Target, bacterial excinuclease ABC subunit C: MSEALKEEAREILETLSLTSFESCYPLSRDFETVPSNPGFYAFRHRRKGILYIGIGNNLRRRFRNGHKALSWAFVDRLDSDDVRIAIVEMGRRTPLEVEYLETRMIQSARPGYNTRMK

Starting binder, a 120-residue nanobody: QVQLVETGGGLVQAGGSLRLSCAASGNISGIFFMGWFRQAPGKQRELVAAIFRGGNTDYADSVKGRFTISRDNTKGSVYLQMNSLKPEDTAVYYCAAAVYVTPTKLTAYWGRGTQVTVSS

Computed backbone of the complex, before any changes:
């Protein structure tokens, strides 16, 4: 179980990190292109990589309602054309598995906005 | 284009209160969030409080419980109620908005700032 979850966290992080930037979801008005499903996500910068890692039960609503990482991107004066969202759907994972996977990915990637916001 | 005008700054004694107002005009239908940022001499600009179109709010830890951001949904105006002010709250306070200028492009607009000075 623990070794399988470690491997799964690595695989999800790899997808969040390596999905081509052009395939990631843009910061569209009302986030209409983003699925409404539960999932893992990363705010990706075209050149800086992963800015933030998180989870949500309804990803479109999570972003449409406002997200602290976007306020930090604003403070840093990042161009919105250079920020997109990578997504991995959550599937049939238990809440404890989801918490472990998120924590492991954040510990591994150390995204600047996760660290700054804590 | 969006224009932001701050009012309500000034000099106040420690423990006192101020209310900042920010009036937005122009193409305000695309506002994704509005907020207040501050910069004290020799320090980096920091977020004080933000309110997003969906109603979520965000506050700096240093102001939680003392400051409240609110919005007049009919006018696009944003307010910052600042209570229990401390000398360390002394700064220039800027209103800012992130606005969709196309369906996929957010652009930042900033006000000129208003000085808040808290004396001991």
């Amino acid at each position: 179980m623990s070794e399988a979850l470690k491997e799964e966290a690595r695989e999800i992080l790899e997808t969040l990190s390596l999905t081509s930037f052009e395939s990631c979801y843009p910061l569209s008005r009302d986030f209409e292109t983003v699925p409404s499903n539960p999932g893992f996500y990363a705010f990706r910068h075209r050149r800086k990589g992963i800015l933030y890692i998180g989870i949500g039960n309804n990803l479109r609503r999570r972003f449409r309602n406002g997200h602290k990482a976007l306020s930090w991107a604003f403070v840093d004066r990042l161009d919105s054309d250079d920020v997109r969202i990578a997504i991995v759907e959550m599937g049939r994972r238990t809440p404890l598995e989801v918490e472990y996977l998120e924590t492991r990915m954040i510990q591994s990637a150390r995204p600047g906005y996760n660290t700054r916001m804590k | 284009q969006v224009q932001l005008v701050e009012t309500g700054g000034g000099l106040v004694q420690a423990g006192g209160s101020l209310r900042l107002s920010c009036a937005a005009s122009g193409n305000i239908s695309g506002i994704f969030f509005m907020g207040w940022f501050r910069q004290a001499p020799g320090k980096q600009r920091e977020l004080v409080a933000a309110i997003f179109r969906g109603g979520n709010t965000d506050y700096a830890d240093s102001v939680k419980g003392r400051f409240t951001i609110s919005r007049d949904n009919t006018k696009g105006s944003v307010y910052l109620q600042m209570n229990s002010l401390k000398p360390e709250d002394t700064a220039v306070y800027y209103c800012a908005a992130a606005v969709y200028v196309t369906p996929t492009k957010l652009t930042a607009y900033w006000g000129r700032g208003t000085q808040v000075t808290v004396s001991s």

The site combines a helical stretch of the target, carrying K68, L70, S71 and F74, with loop residues around R29, G66 and D79. The nanobody covers it with all three CDR loops and part of its framework. Numbering runs sequentially along each chain, and mutations are always in the binder. Every structure and binding outcome here is computed, not measured.

Each mutant is built on the baseline, the best design so far, and replaces it only by improving on it.

## Mutant 1: A108G

Q: Does A108G leave affinity intact?

A: Yes, predicted affinity is intact. A108 in CDR3 rests its methyl group against target F74. Glycine nearly loses that contact, which suggests the methyl contributes little.

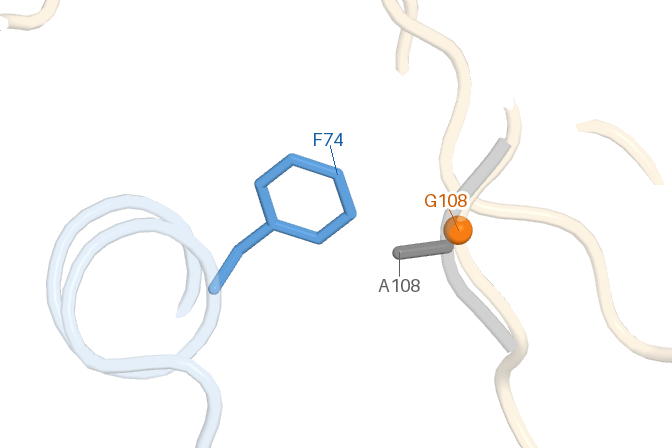
A108G beside target F74, with the old side chain in gray, the new in orange and the target in blue. These views use one predicted model apiece and draw its polar contacts as dashes; the description keeps to bonds found in a majority of the models.

## Mutant 2: S29A+G30L

Q: Does S29A+G30L raise binding?

A: It doesn't; predicted binding is flat. Binder position 29 in CDR1 hydrogen-bonds to target R29 through its backbone, which alanine does too. Leucine at 30, like glycine, only grazes that arginine.

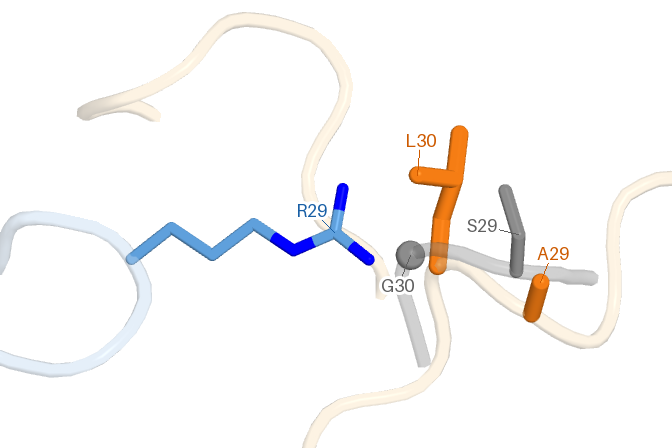
S29A+G30L next to target R29.

## Mutant 3: F52E+G54D

Q: Can F52E+G54D out-bind the baseline?

A: No, it is predicted to fall far short. In CDR2, F52 lies against target G66 and H67, while G54 skims target R64 and N65. The mutant cannot be placed reliably. Trading a packed ring for a charge may be costly, but the two mutations are not separated here.

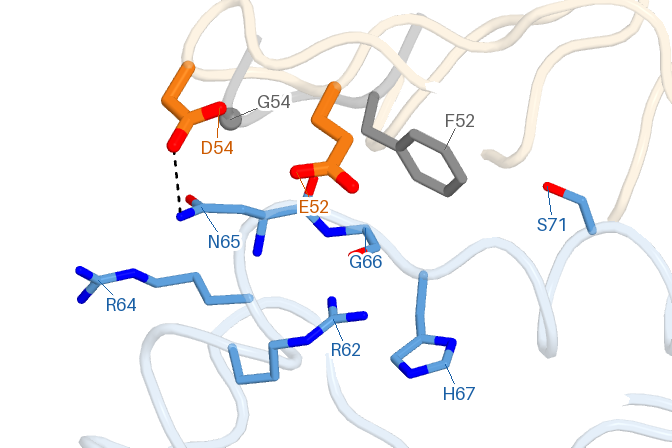
F52E+G54D near target R64, N65, G66 and H67.

## Mutant 4: T104I

Q: How does T104I bind compared with the baseline?

A: It is predicted to bind about equally. Threonine and isoleucine both sit against target S28, so this CDR3 position seems not to need a hydroxyl.

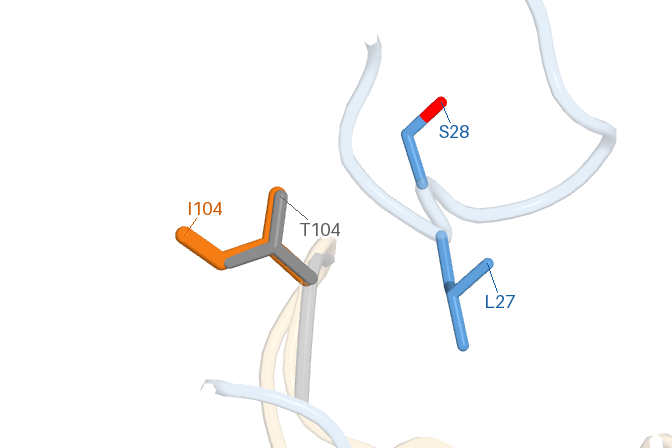
T104I with target L27 and S28.

## Mutant 5: F52N

Q: Does F52N make a better or a worse binder?

A: A worse one, by prediction. The modelled complex is too uncertain to show new contacts, but a small polar amide probably cannot replace the broad ring lying on target G66 and H67.

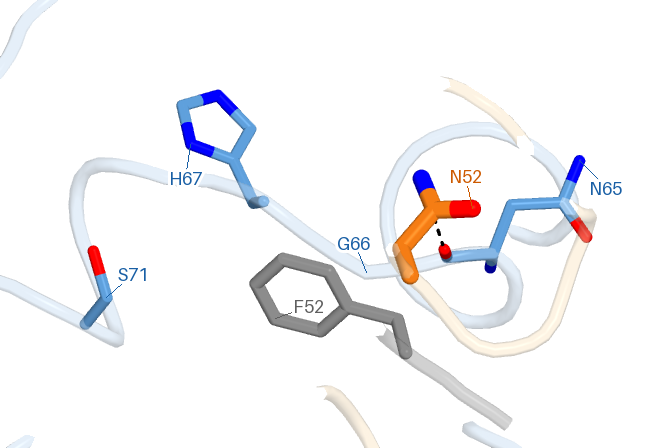
F52N among target N65, G66, H67 and S71.

## Mutant 6: F52Y+L106R

Q: Would F52Y+L106R bind any differently?

A: Yes, far more weakly in the prediction, with no dependable pose. Tyrosine adds a hydroxyl to the ring facing target G66 and H67. Arginine adds charge where the L106 backbone hydrogen-bonds to target S80. Either or both could be responsible.

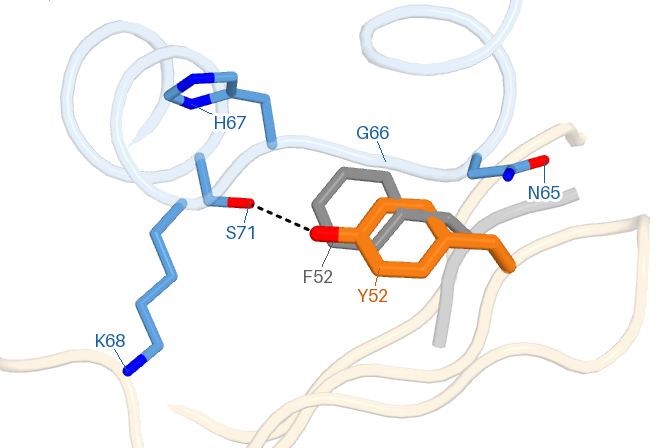
F52Y with target G66, H67, K68 and S71.

## Mutant 7: F33S

Q: Does affinity survive F33S intact?

A: No, predicted affinity drops. F33 in CDR1 presses against target S71 and F74. Serine hydrogen-bonds to S71 but gives up F74. The interface also shifts: binder F37 loses target F74, and binder N56 loses its hydrogen bond to target N65. New packing elsewhere apparently fails to compensate.

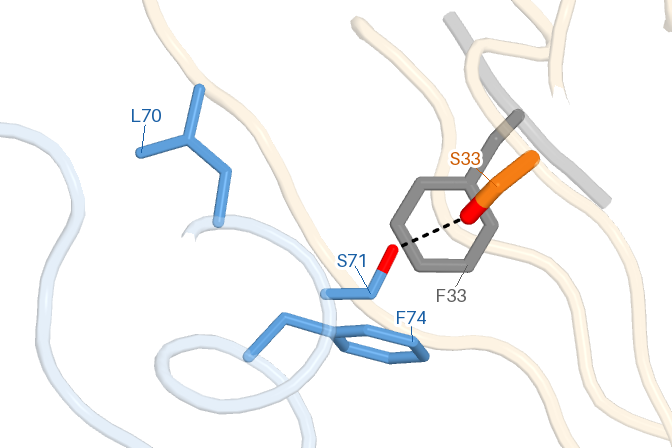
F33S facing target L70, S71 and F74.

## Mutant 8: D58N

Q: Does D58N raise binding?

A: It does, in the prediction. This CDR2 residue keeps its packing against target K68 and gains a hydrogen bond to target S71. Unlike aspartate, asparagine can donate a side-chain hydrogen bond, which may explain the gain. D58N joins the baseline.

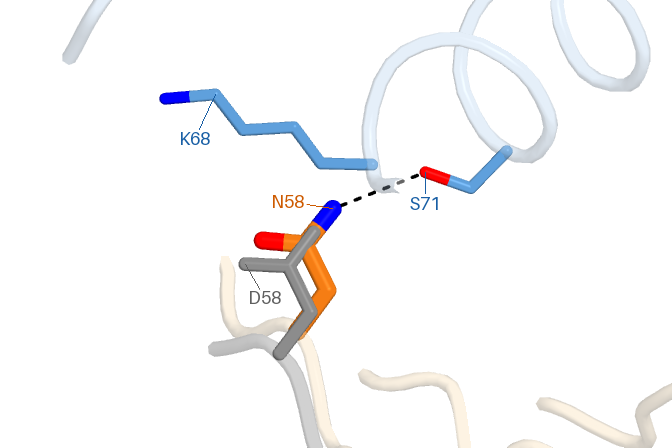
D58N with target K68 and S71.

## Mutant 9: F32S+A98V

Q: Can F32S+A98V out-bind the baseline?

A: Yes, it is predicted to. Serine gives up F32's contacts with target F31 and L70, while valine at 98 puts a larger group against target F74. Binder F33 and F52 now reach target L70, and binder D61 meets target M117. This repacking may outweigh the lost ring. Both mutations carry forward.

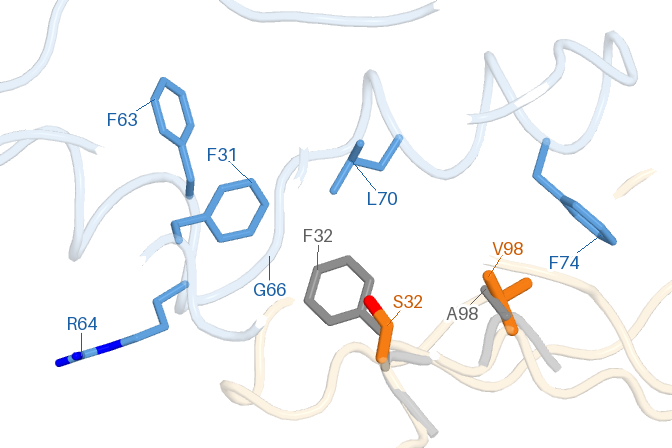
F32S+A98V near target F31, L70 and F74.

## Mutant 10: A108P

Q: How does A108P compare with the baseline?

A: Its modelled binding is much the same. Proline keeps the contact with target F74, and binder D61 parts from target M117 at no evident cost. The baseline keeps alanine.

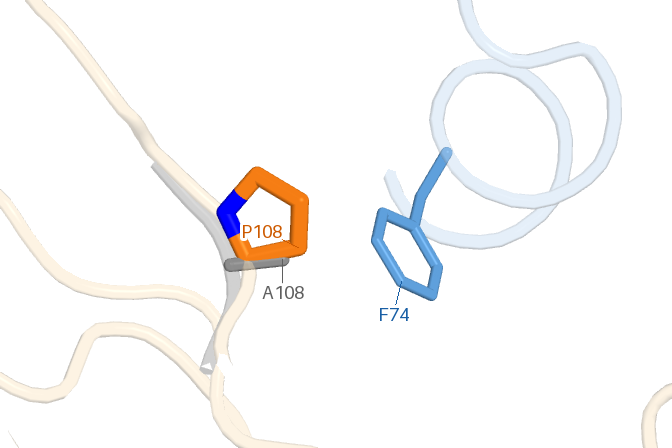
A108P against target F74.

## Mutant 11: G30Q+F33Q+N58D

Q: Is G30Q+F33Q+N58D a better or a worse binder?

A: A far worse one, as computed, and its pose is uncertain. G30 only brushes target R29, but F33 covers target L70, S71 and F74, and N58 hydrogen-bonds to S71. A polar residue at 33 and the reversal at 58 are plausible causes, though neither is isolated.

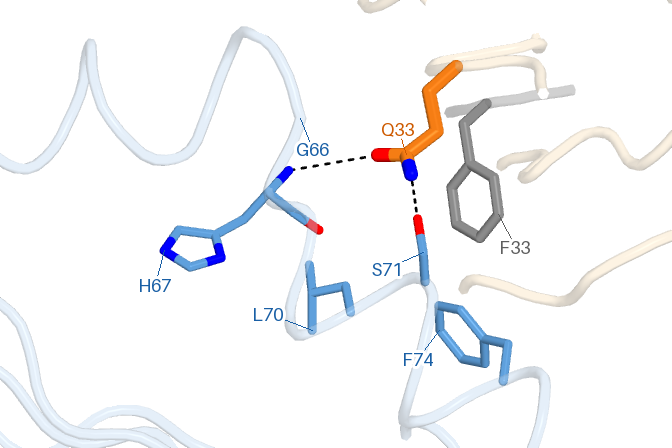
F33Q near target L70, S71 and F74.

## Mutant 12: S32F

Q: Would S32F change how the baseline binds?

A: Yes, it is expected to bind more weakly. The restored ring regains target F31 and L70, but binder F33 and F52 lose L70, and binder D61 loses target M117. With F33 and V98 present, a large residue at 32 may compete with its neighbours. Serine stays.

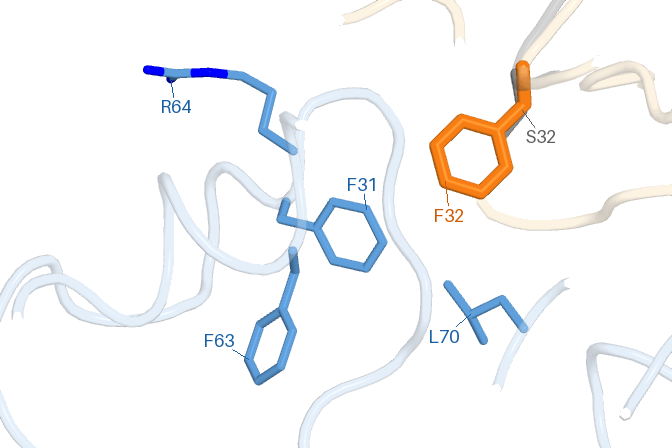
S32F beside target F31, F63, R64 and L70.

## Mutant 13: G30S+S32F+F33L+V98A

Q: Does G30S+S32F+F33L+V98A leave affinity unchanged?

A: No, predicted affinity actually increases. S30 gains a hydrogen bond to target R29, and F32 returns to target F31 and L70. L33 only lightly meets the patch F33 covered, while A98 still touches target F74.

Since S32F alone hurts, its effect may depend on context, with smaller residues at 33 and 98 making room for the ring. The new hydrogen bond could also contribute. All four mutations enter the baseline.

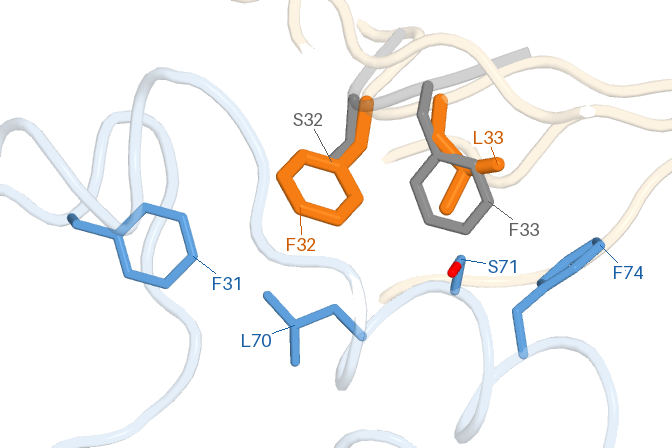
S32F+F33L with target F31, L70, S71 and F74.

## Mutant 14: T57I+T102S+A108P

Q: Does T57I+T102S+A108P strengthen binding?

A: It does, according to the prediction, though the contacts don't explain why. Positions 57 and 102 have no stable target contact before or after, and proline, neutral earlier on its own, meets target F74 as alanine does. Binder L106 loses packing against target S80, and binder R45 approaches the like-charged target R77. All three mutations are kept.

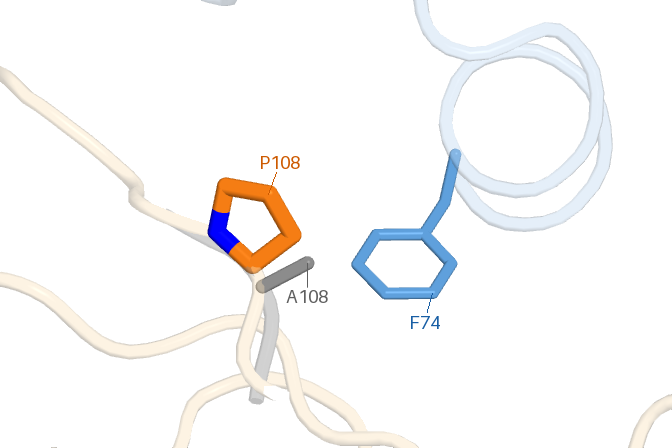
A108P alongside target F74.

## Mutant 15: P103Q

Q: Can P103Q out-bind the baseline?

A: No, the prediction is a tie. Both residues make a backbone-to-backbone hydrogen bond with target R29, so the side chain seems secondary. Binder L106 regains packing against target S80 without clear benefit. Proline stays.

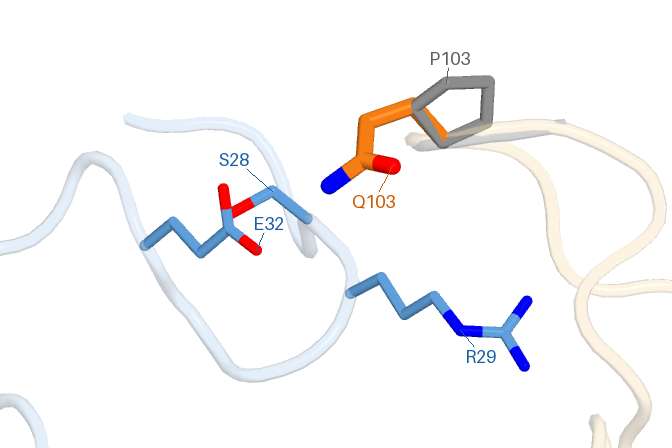
P103Q near target S28, R29 and E32.

## Mutant 16: S30K+G54L+Y100F+K105P

Q: How does S30K+G54L+Y100F+K105P bind relative to the baseline?

A: It is predicted to bind far more weakly. K30 loses the hydrogen bond to target R29 and brings positive charge near it. F100 lacks the hydroxyl that bonds to the backbone of target L27 and S28. P105 forfeits the salt bridges to target D79 and D81, and binder N56 and P103 lose backbone hydrogen bonds.

L54 gains packing against target R64, P105 meets target L27 and S80, and binder R53 pairs with target D30. The polar losses probably outweigh these gains, but no single mutation can be blamed.

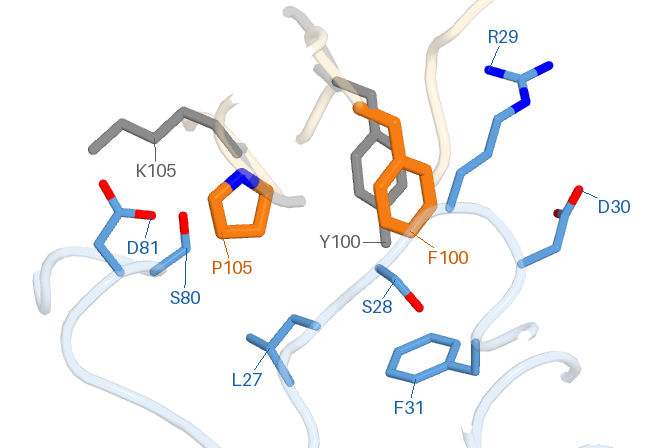
Y100F+K105P with target L27, S28, R29, S80 and D81.

## What this target wants

The best design is mutant 14: QVQLVETGGGLVQAGGSLRLSCAASGNISSIFLMGWFRQAPGKQRELVAAIFRGGNINYADSVKGRFTISRDNTKGSVYLQMNSLKPEDTAVYYCAAAVYVSPTKLTPYWGRGTQVTVSS

It differs from the start by G30S+F33L+T57I+D58N+T102S+A108P and is predicted to bind far better, with a confidently modelled interface.

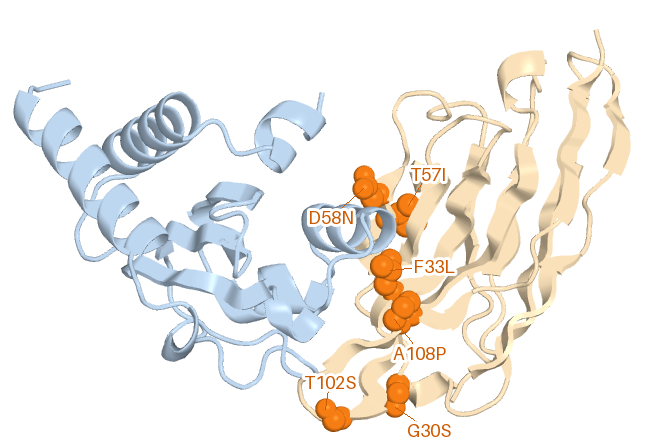
The final complex, with the target in pale blue, the binder in pale orange and side chains changed from the start as orange spheres.

The predictions favor a nonpolar pocket around target F74, formed by binder L33, F37, A96, A98, P108 and W110. Position 108 is tolerant, whereas 33 does best with a hydrophobic side chain. Positions 32, 33 and 98 are best chosen together: F32 loses to serine alongside F33 and V98, yet appears in the best design with L33 and A98.

In CDR2, they favor phenylalanine at 52, over target G66 and H67, and asparagine at 58, bonding to target S71. They also favor keeping binder S30 on target R29, Y100 on the backbone of target L27 and S28, and K105 on target D79 and D81, although that evidence comes from combined mutations. Binder positions 29, 103 and 104 accept the substitutions tried.

The changes to avoid, on these predictions, are replacing F52, making position 33 polar, and trading several hydrogen bonds and salt bridges at once for nonpolar contact.